# Mutating a minibinder against a CENP-V/GFA domain protein

The target was a CENP-V/GFA domain-containing protein from Aspergillaceae.

Target sequence: MPTATCACNAVRIEFAEACVCHCLECRKSSGSTHGLNLIVPGVGFLISGNPTAFSYKANSGCRVNRYFCSKCGINLYSDAEGVPVKFVKSGAVDDLVLDECNPNIEFFVRRRPAWQGSITGAEQKDDM

Starting binder: SKMSRKEIAEETYRLLQYMLRNGMSDEEINDLAAMGEDRFYRMLDKMSLEEMEEFMEAMRRAIENN

Backbone model:
């Protein structure tokens, strides 16, 4: 099972399956044609510094907090009330080995740009 | 009267599937679903019983608030 650790060993990540989602919400949060997030345990998840939170009620009905650095604008992670995992933006992870992040599923593939091919080995879902 | 770990895990996965089938999705729900059933259960197995119960209840509350 692939893992990632920050330089100070304060955060240890066991990789959840990465997903690629072309929905409009994921595009806006990532600033790309799709989102790619890692699911990590909340226990032992430690933050240094003071990220800013944006809180909202998501389409699922969950209350979600999105955390970003107010000084540089980098999106870092989100969590949801009562859910004991963090959803970490893969772009914020310093030690991520990209070959180990091959998504198992692509969601909303009807919205995938025509110039983008499908991800090899990933299940293709038109919606959820 | 208390649910076993197995029962909580199965209910939590059922709630996830219910949310997906009923269009109650967001980035976080999509991330969870993309794990697939086996990975989802393995993630739950790393949690304490208290964490699993809170996760299940959080999904129940989300469904009710939708």
């Amino acid at each position: 099972m692939p893992t990632a650790t920050c330089a100070c060993n304060a955060v240890r990540i066991e990789f959840a399956e990465a997903c690629v989602c072309h929905c409009l919400e994921c595009r806006k949060s990532s600033g790309s044609t799709h989102g790619l997030n890692l699911i990590v345990p909340g226990v032992g998840f430690l933050i240094s510094g003071n990220p800013t939170a944006f809180s909202y009620k998501a389409n699922s009905g969950c209350r979600v907090n999105r955390y970003f650095c107010s000084k540089c604008g980098i999106n870092l992670y989100s969590d949801a009330e009562g859910v004991p995992v963090k959803f970490v933006k893969s772009g914020a992870v310093d030690d991520l080995v990209l070959d180990e992040c091959n998504p198992n599923i692509e969601f909303f593939v009807r919205r995938r740009p025509a110039w983008q091919g499908s991800i090899t080995g990933a299940e293709q879902k038109d919606d959820m | 009267s208390k649910m076993s770990r197995k029962e909580i895990a199965e209910e939590t996965y059922r709630l996830l599937q219910y949310m997906l089938r009923n269009g109650m999705s967001d980035e976080e729900i999509n991330d969870l679903a993309a794990m697939g059933e086996d990975r989802f259960y393995r993630m739950l197995d790393k949690m304490s019983l208290e964490e699993m119960e809170e996760f299940m209840e959080a999904m129940r509350r989300a469904i009710e608030n939708n």

Every structure here, and every gain, loss or neutral result, was a computational estimate rather than a measurement.

## 1. E27K and E51L

Binder E27 formed salt bridges with target R66 and K89, while binder E51 rested on target P84. Predicted affinity fell sharply from the starting design. The mutant could not be placed reliably on the target, plausibly because lysine faced positive charges, although E51L may have contributed.

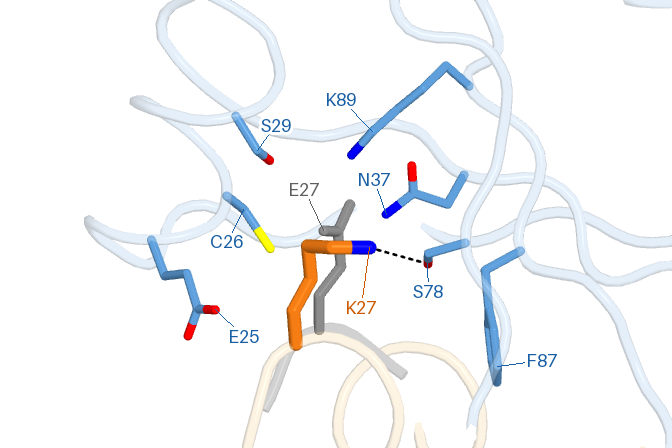
E27K near target S29, N37 and K89, with the old side chain gray, the new one orange and target residues blue. Throughout, dashed lines are the polar contacts of just the one model drawn; the text goes by what most predictions agree on, which may be fewer bonds.

## 2. E28D and M43V

Binder E28 touched target V64 and F87, hydrogen-bonded to S78 and paired with R66; binder M43 touched target V85. The pair was predicted to be harmful. Aspartate kept target S78 and F87 but lost V64 and R66, probably for lack of reach. Valine met target E17 and I39 in place of V85.

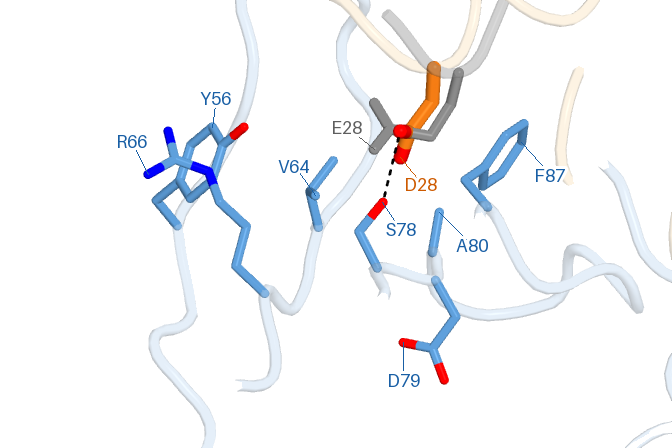
E28D with target V64, R66, S78 and F87.

## 3. M24I and A62I

Binder M24, in a loop, grazed target N59 and S60, and binder A62, in helix 4, lay against target G61 and C62. Predicted affinity fell. The isoleucines contacted target S60 and C62, respectively, but binder G23 and S25 lost their backbone hydrogen bonds to target N59. Branched side chains may have shifted the loop.

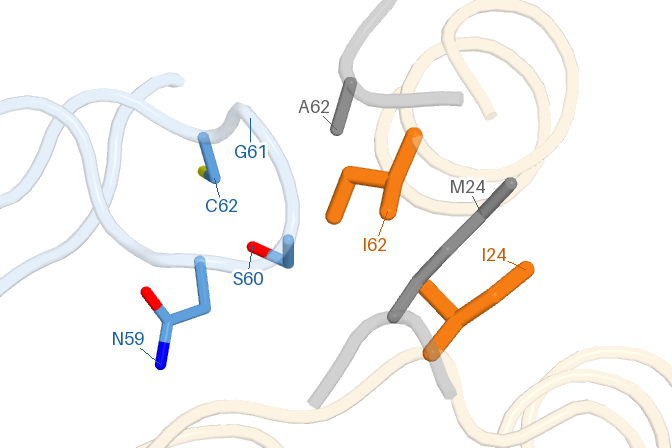
M24I and A62I beside target N59, S60, G61 and C62.

## 4. D31N and E54M

In helix 2, binder D31 sat among target C19, I39 and F87 and hydrogen-bonded to N37. Binder E54 touched target G82. Predicted affinity rose, and this mutant became the current lead.

Asparagine kept the bond to target N37, while methionine reached target P84 as well as G82. Both mutations removed a charge from largely nonpolar surroundings, which probably made burial cheaper, but neither was tested alone.

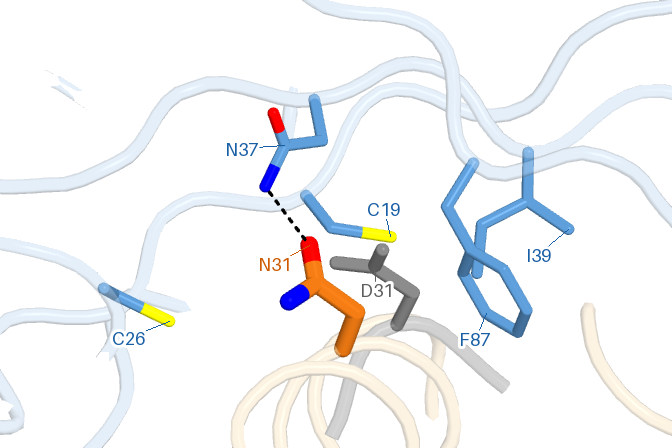
D31N among target C19, N37, I39 and F87.

## 5. E28F and A62M

In the current lead, binder E28 contacted target V64, F87 and S78, and binder A62 touched target G61 and C62. These mutations were predicted to be severely damaging. Phenylalanine met target A80, V83 and F87, and methionine kept only C62. The new nonpolar packing may not have repaid the lost hydrogen bond to target S78.

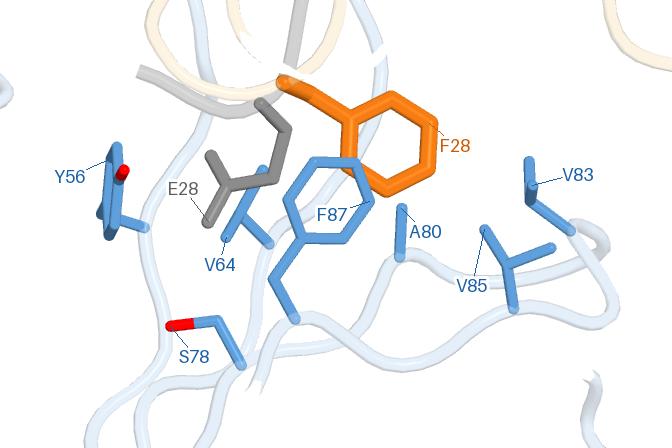
E28F with target S78, A80, V83 and F87.

## 6. E28L and M47F

Binder E28 hydrogen-bonded to target S78, while binder loop residue M47 leaned on target P84. The mutant's predicted affinity fell. Leucine touched target C62, A80 and F87, and phenylalanine covered P84 and V85. Again, a nonpolar residue at binder position 28 could not form the hydrogen bond, a likely cost.

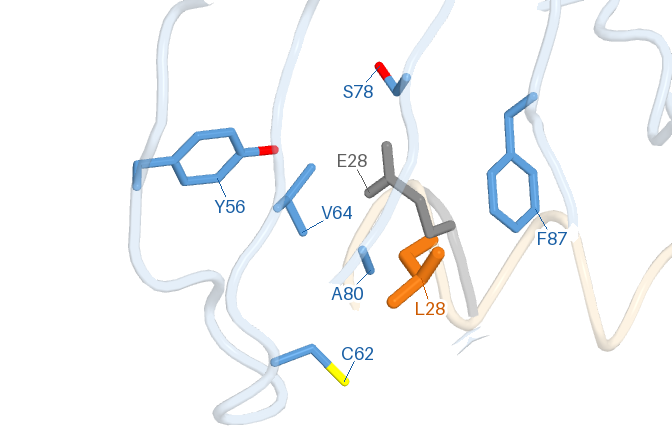
E28L with target C62, S78, A80 and F87.

## 7. A34S and R39E

Binder A34 touched target C19 and F107. Binder R39, in helix 3, paired with target E17 and bonded to the N102 backbone. The combination was predicted to be tolerated, with little change, and was not carried forward. Serine kept target F107, and glutamate moved to C19. The arginine's polar contacts therefore seemed dispensable, perhaps because water could replace them.

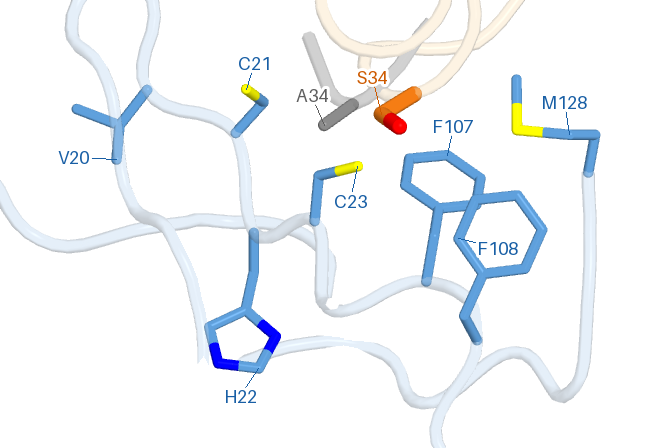
A34S near target C21, F107 and F108.

## 8. L32M and F55D

Binder L32 lay against target F87, and binder F55 covered target V83 and P84. Predicted affinity fell steeply. No dependable bound arrangement emerged. Putting a charged aspartate on a hydrophobic patch seemed the likelier cause, though the milder L32M was not tested separately.

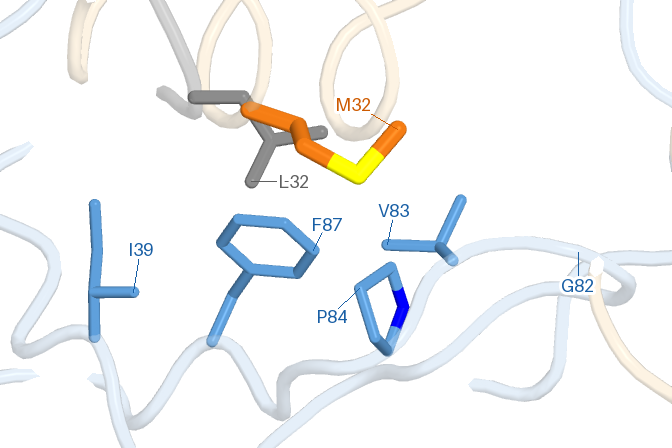
L32M near target I39, V83 and F87.

## 9. S25K and A62M

Binder loop residue S25 made a backbone hydrogen bond to target N59, and binder A62 touched target G61 and C62. Together the mutations were predicted to be advantageous, and they joined D31N and E54M in the current lead.

Lysine preserved the bond to target N59 and reached D127, forming a salt bridge and a hydrogen bond to its backbone. Methionine lay against target S60 and C62. Either the charge pairing or the packing could explain the gain. A62M's presence here also suggested that E28F had been the problem in mutant 5.

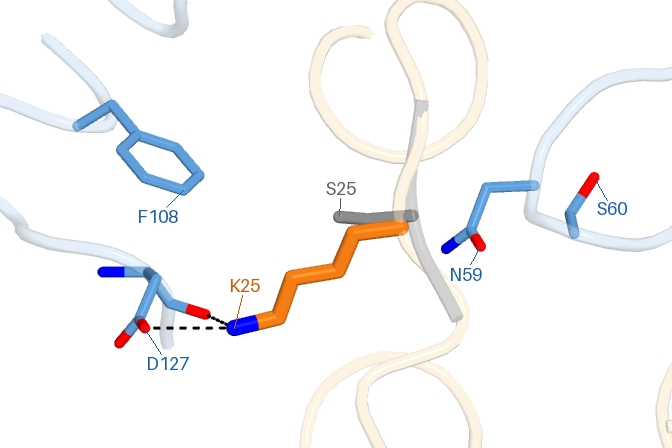
S25K with target N59, S60 and D127.

## 10. E28F and N30L

Binder E28 contacted target V64, S78 and F87, while nearby binder N30 touched target C21, F107 and F108. This pair was predicted to be very harmful. The complex was too uncertain for its contacts to be read, but the result fitted a poor tolerance for phenylalanine at binder position 28.

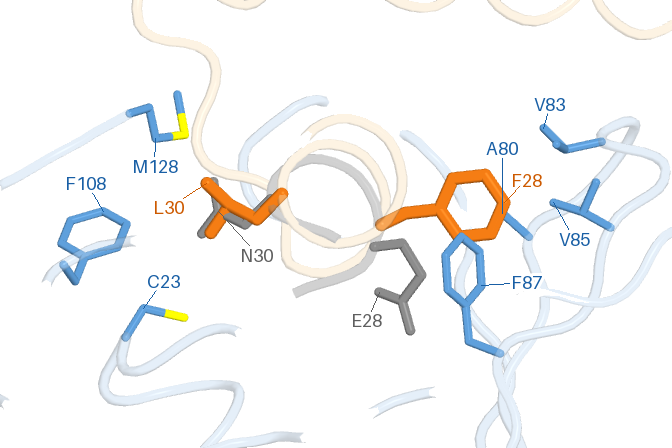
E28F and N30L with target C23, V83, F87 and F108.

## 11. M43F and E51P

Binder M43 now spread across target F15, E17, I39, V40, P41 and V85, and binder E51 touched target P84. Predicted affinity fell. Phenylalanine kept that patch except for F15, and proline kept P84, but binder M54 lost target G82. A rigid ring may have fitted less well than flexible methionine, or proline may have disturbed helix 4.

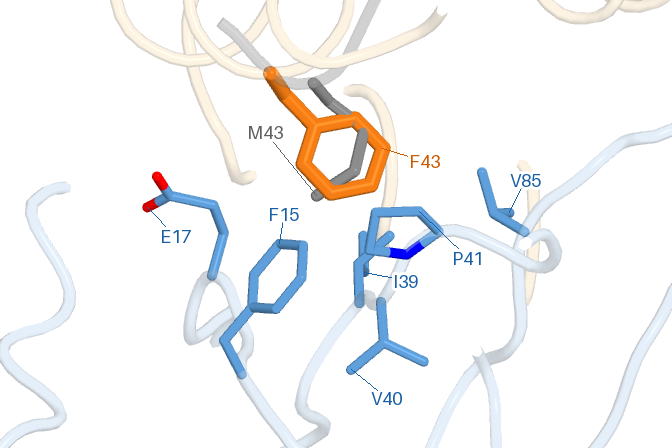
M43F against target F15, I39, P41 and V85.

## 12. L20V and E28F

Binder L20, in helix 1, touched target M128, and binder E28 bonded to target S78. A large fall in predicted affinity followed. The binder had no reliable placement. E28F was again suspect, though the shorter valine might also have weakened packing.

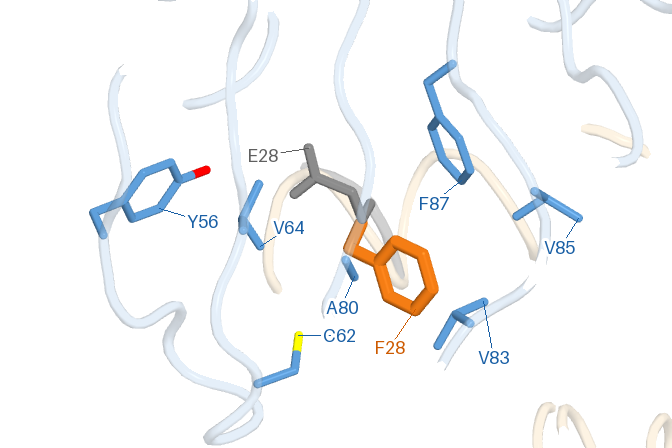
E28F near target V64, A80, V83 and F87.

## 13. E28F and R39A

Binder E28 engaged target S78, and binder R39 formed a salt bridge with target E17. Replacing both was predicted to be highly damaging. Phenylalanine settled against target C62, A80, V83 and F87, and alanine still touched E17, but both polar links vanished. Binder E27 also lost its salt bridge to target K89, suggesting that the ring displaced its neighbour.

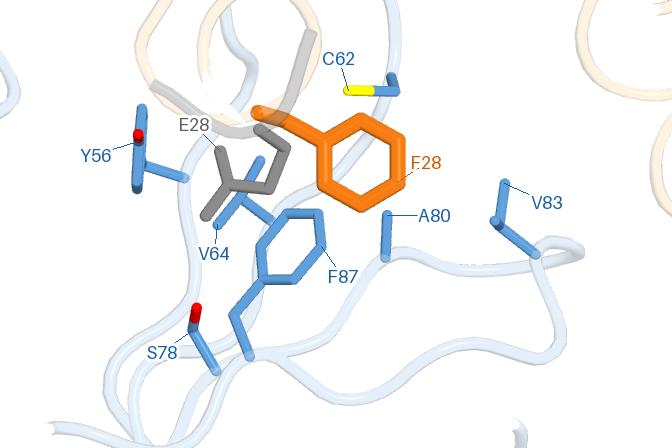
E28F among target C62, A80, V83 and F87.

## 14. A34I and M35I

In helix 2, binder A34 touched target C19 and F107, and binder M35 touched target E17, C19 and I39. Predicted affinity fell a long way. Binder I34 added target C21 and I105, while binder I35 lost target C19. Farther off, packing on target M128 and the salt bridge to D127 disappeared. The β-branched side chains may have tilted the binder.

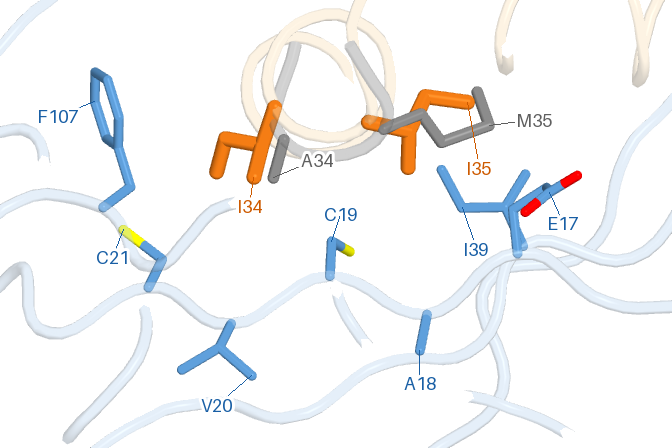
A34I and M35I with target C19, C21, I39 and F107.

## 15. E28Q and K46G

Binder E28 contacted target V64, S78 and F87, and binder K46 lay along target F15 and P41. The mutations were predicted to be harmful. Glutamine kept glutamate's contacts, whereas glycine made no lasting contact and binder M43 lost target F15 and E17. That pointed toward weaker helix 3 packing, although losing the glutamate's charge could also have mattered.

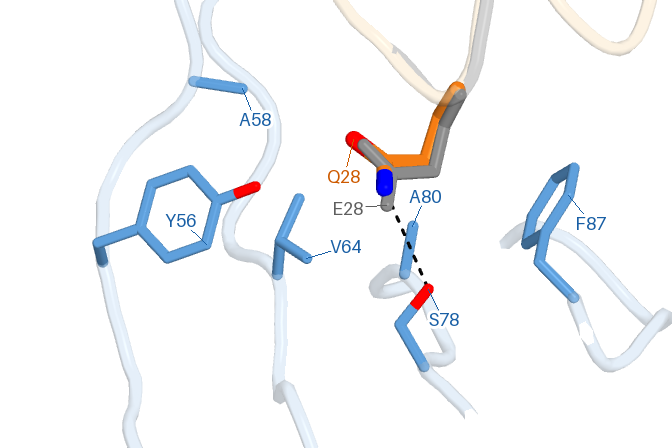
E28Q with target V64, S78 and F87.

## 16. G36A and R42K

Binder loop residue G36 only brushed target I105, and binder R42 paired with target E17. Predicted affinity fell sharply. Alanine grazed target N104, lysine found no stable partner, and the binder's backbone bonds to target N59 were lost. The local contacts did not fully explain so large a drop; the turn may have needed glycine's flexibility.

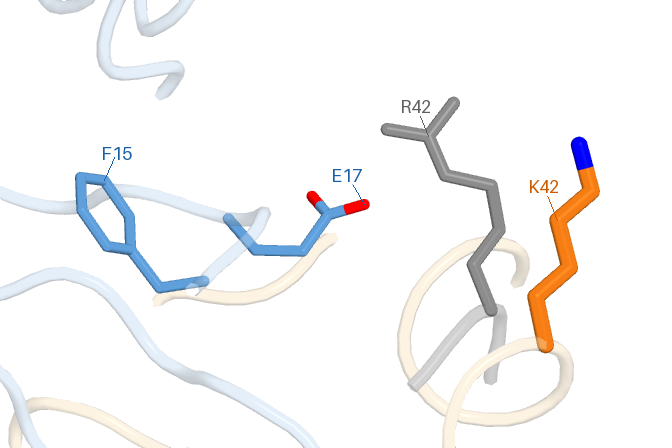
R42K near target F15 and E17.

## 17. E28R and M43G

Binder E28 bonded to target S78, and binder M43 covered the patch around target I39 and P41. This combination was predicted to be severely damaging. No trustworthy complex was obtained. Reversing a charge near target R66 and removing a hydrophobic anchor could each have been responsible.

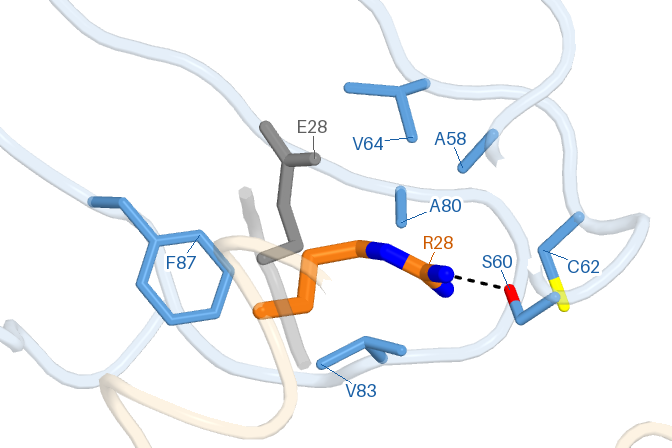
E28R near target C62, V64 and F87.

## What the predictions favored

The best design carried S25K, D31N, E54M and A62M, and its predicted affinity was far above that of the start.

Final binder: SKMSRKEIAEETYRLLQYMLRNGMKDEEINNLAAMGEDRFYRMLDKMSLEEMEMFMEAMRRMIENN

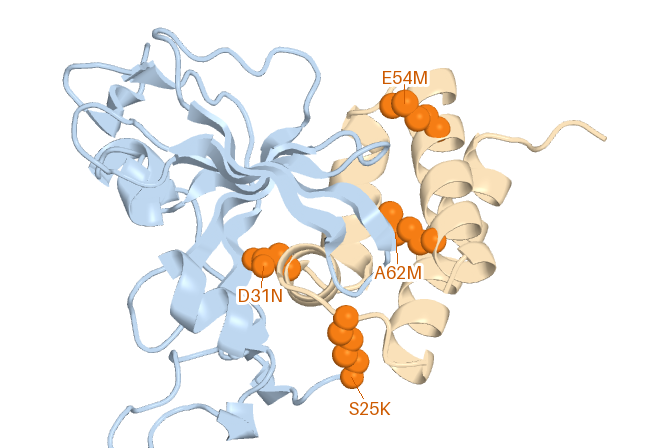
The final complex, with the target pale blue, the binder pale orange and the mutated side chains as orange spheres.

The predictions favored an interface centred on binder helix 2, with E27 facing target R66 and K89, and E28 reaching target S78. Every replacement of binder E28 lowered predicted affinity, though always alongside another mutation. Further along the binder, they favored neutral N31 against target N37 and a small residue at position 34 beside target F107.

Around that helix, the preferred binder had flexible, hydrophobic M43 near target I39, M54 and F55 over target G82 to P84, and M62 beside target C62. Its basic side chains met acidic or nonpolar partners: K25 reached target D127, R42 paired with target E17, and K46 lay on target F15.

Binder changes to avoid, all inferred from paired mutations, included positive charge at 27 or 28, nonpolar bulk at 28, isoleucines at 34 and 35, aspartate at 55, shortened side chains at 43 or 46, and replacing G36 and R42 together.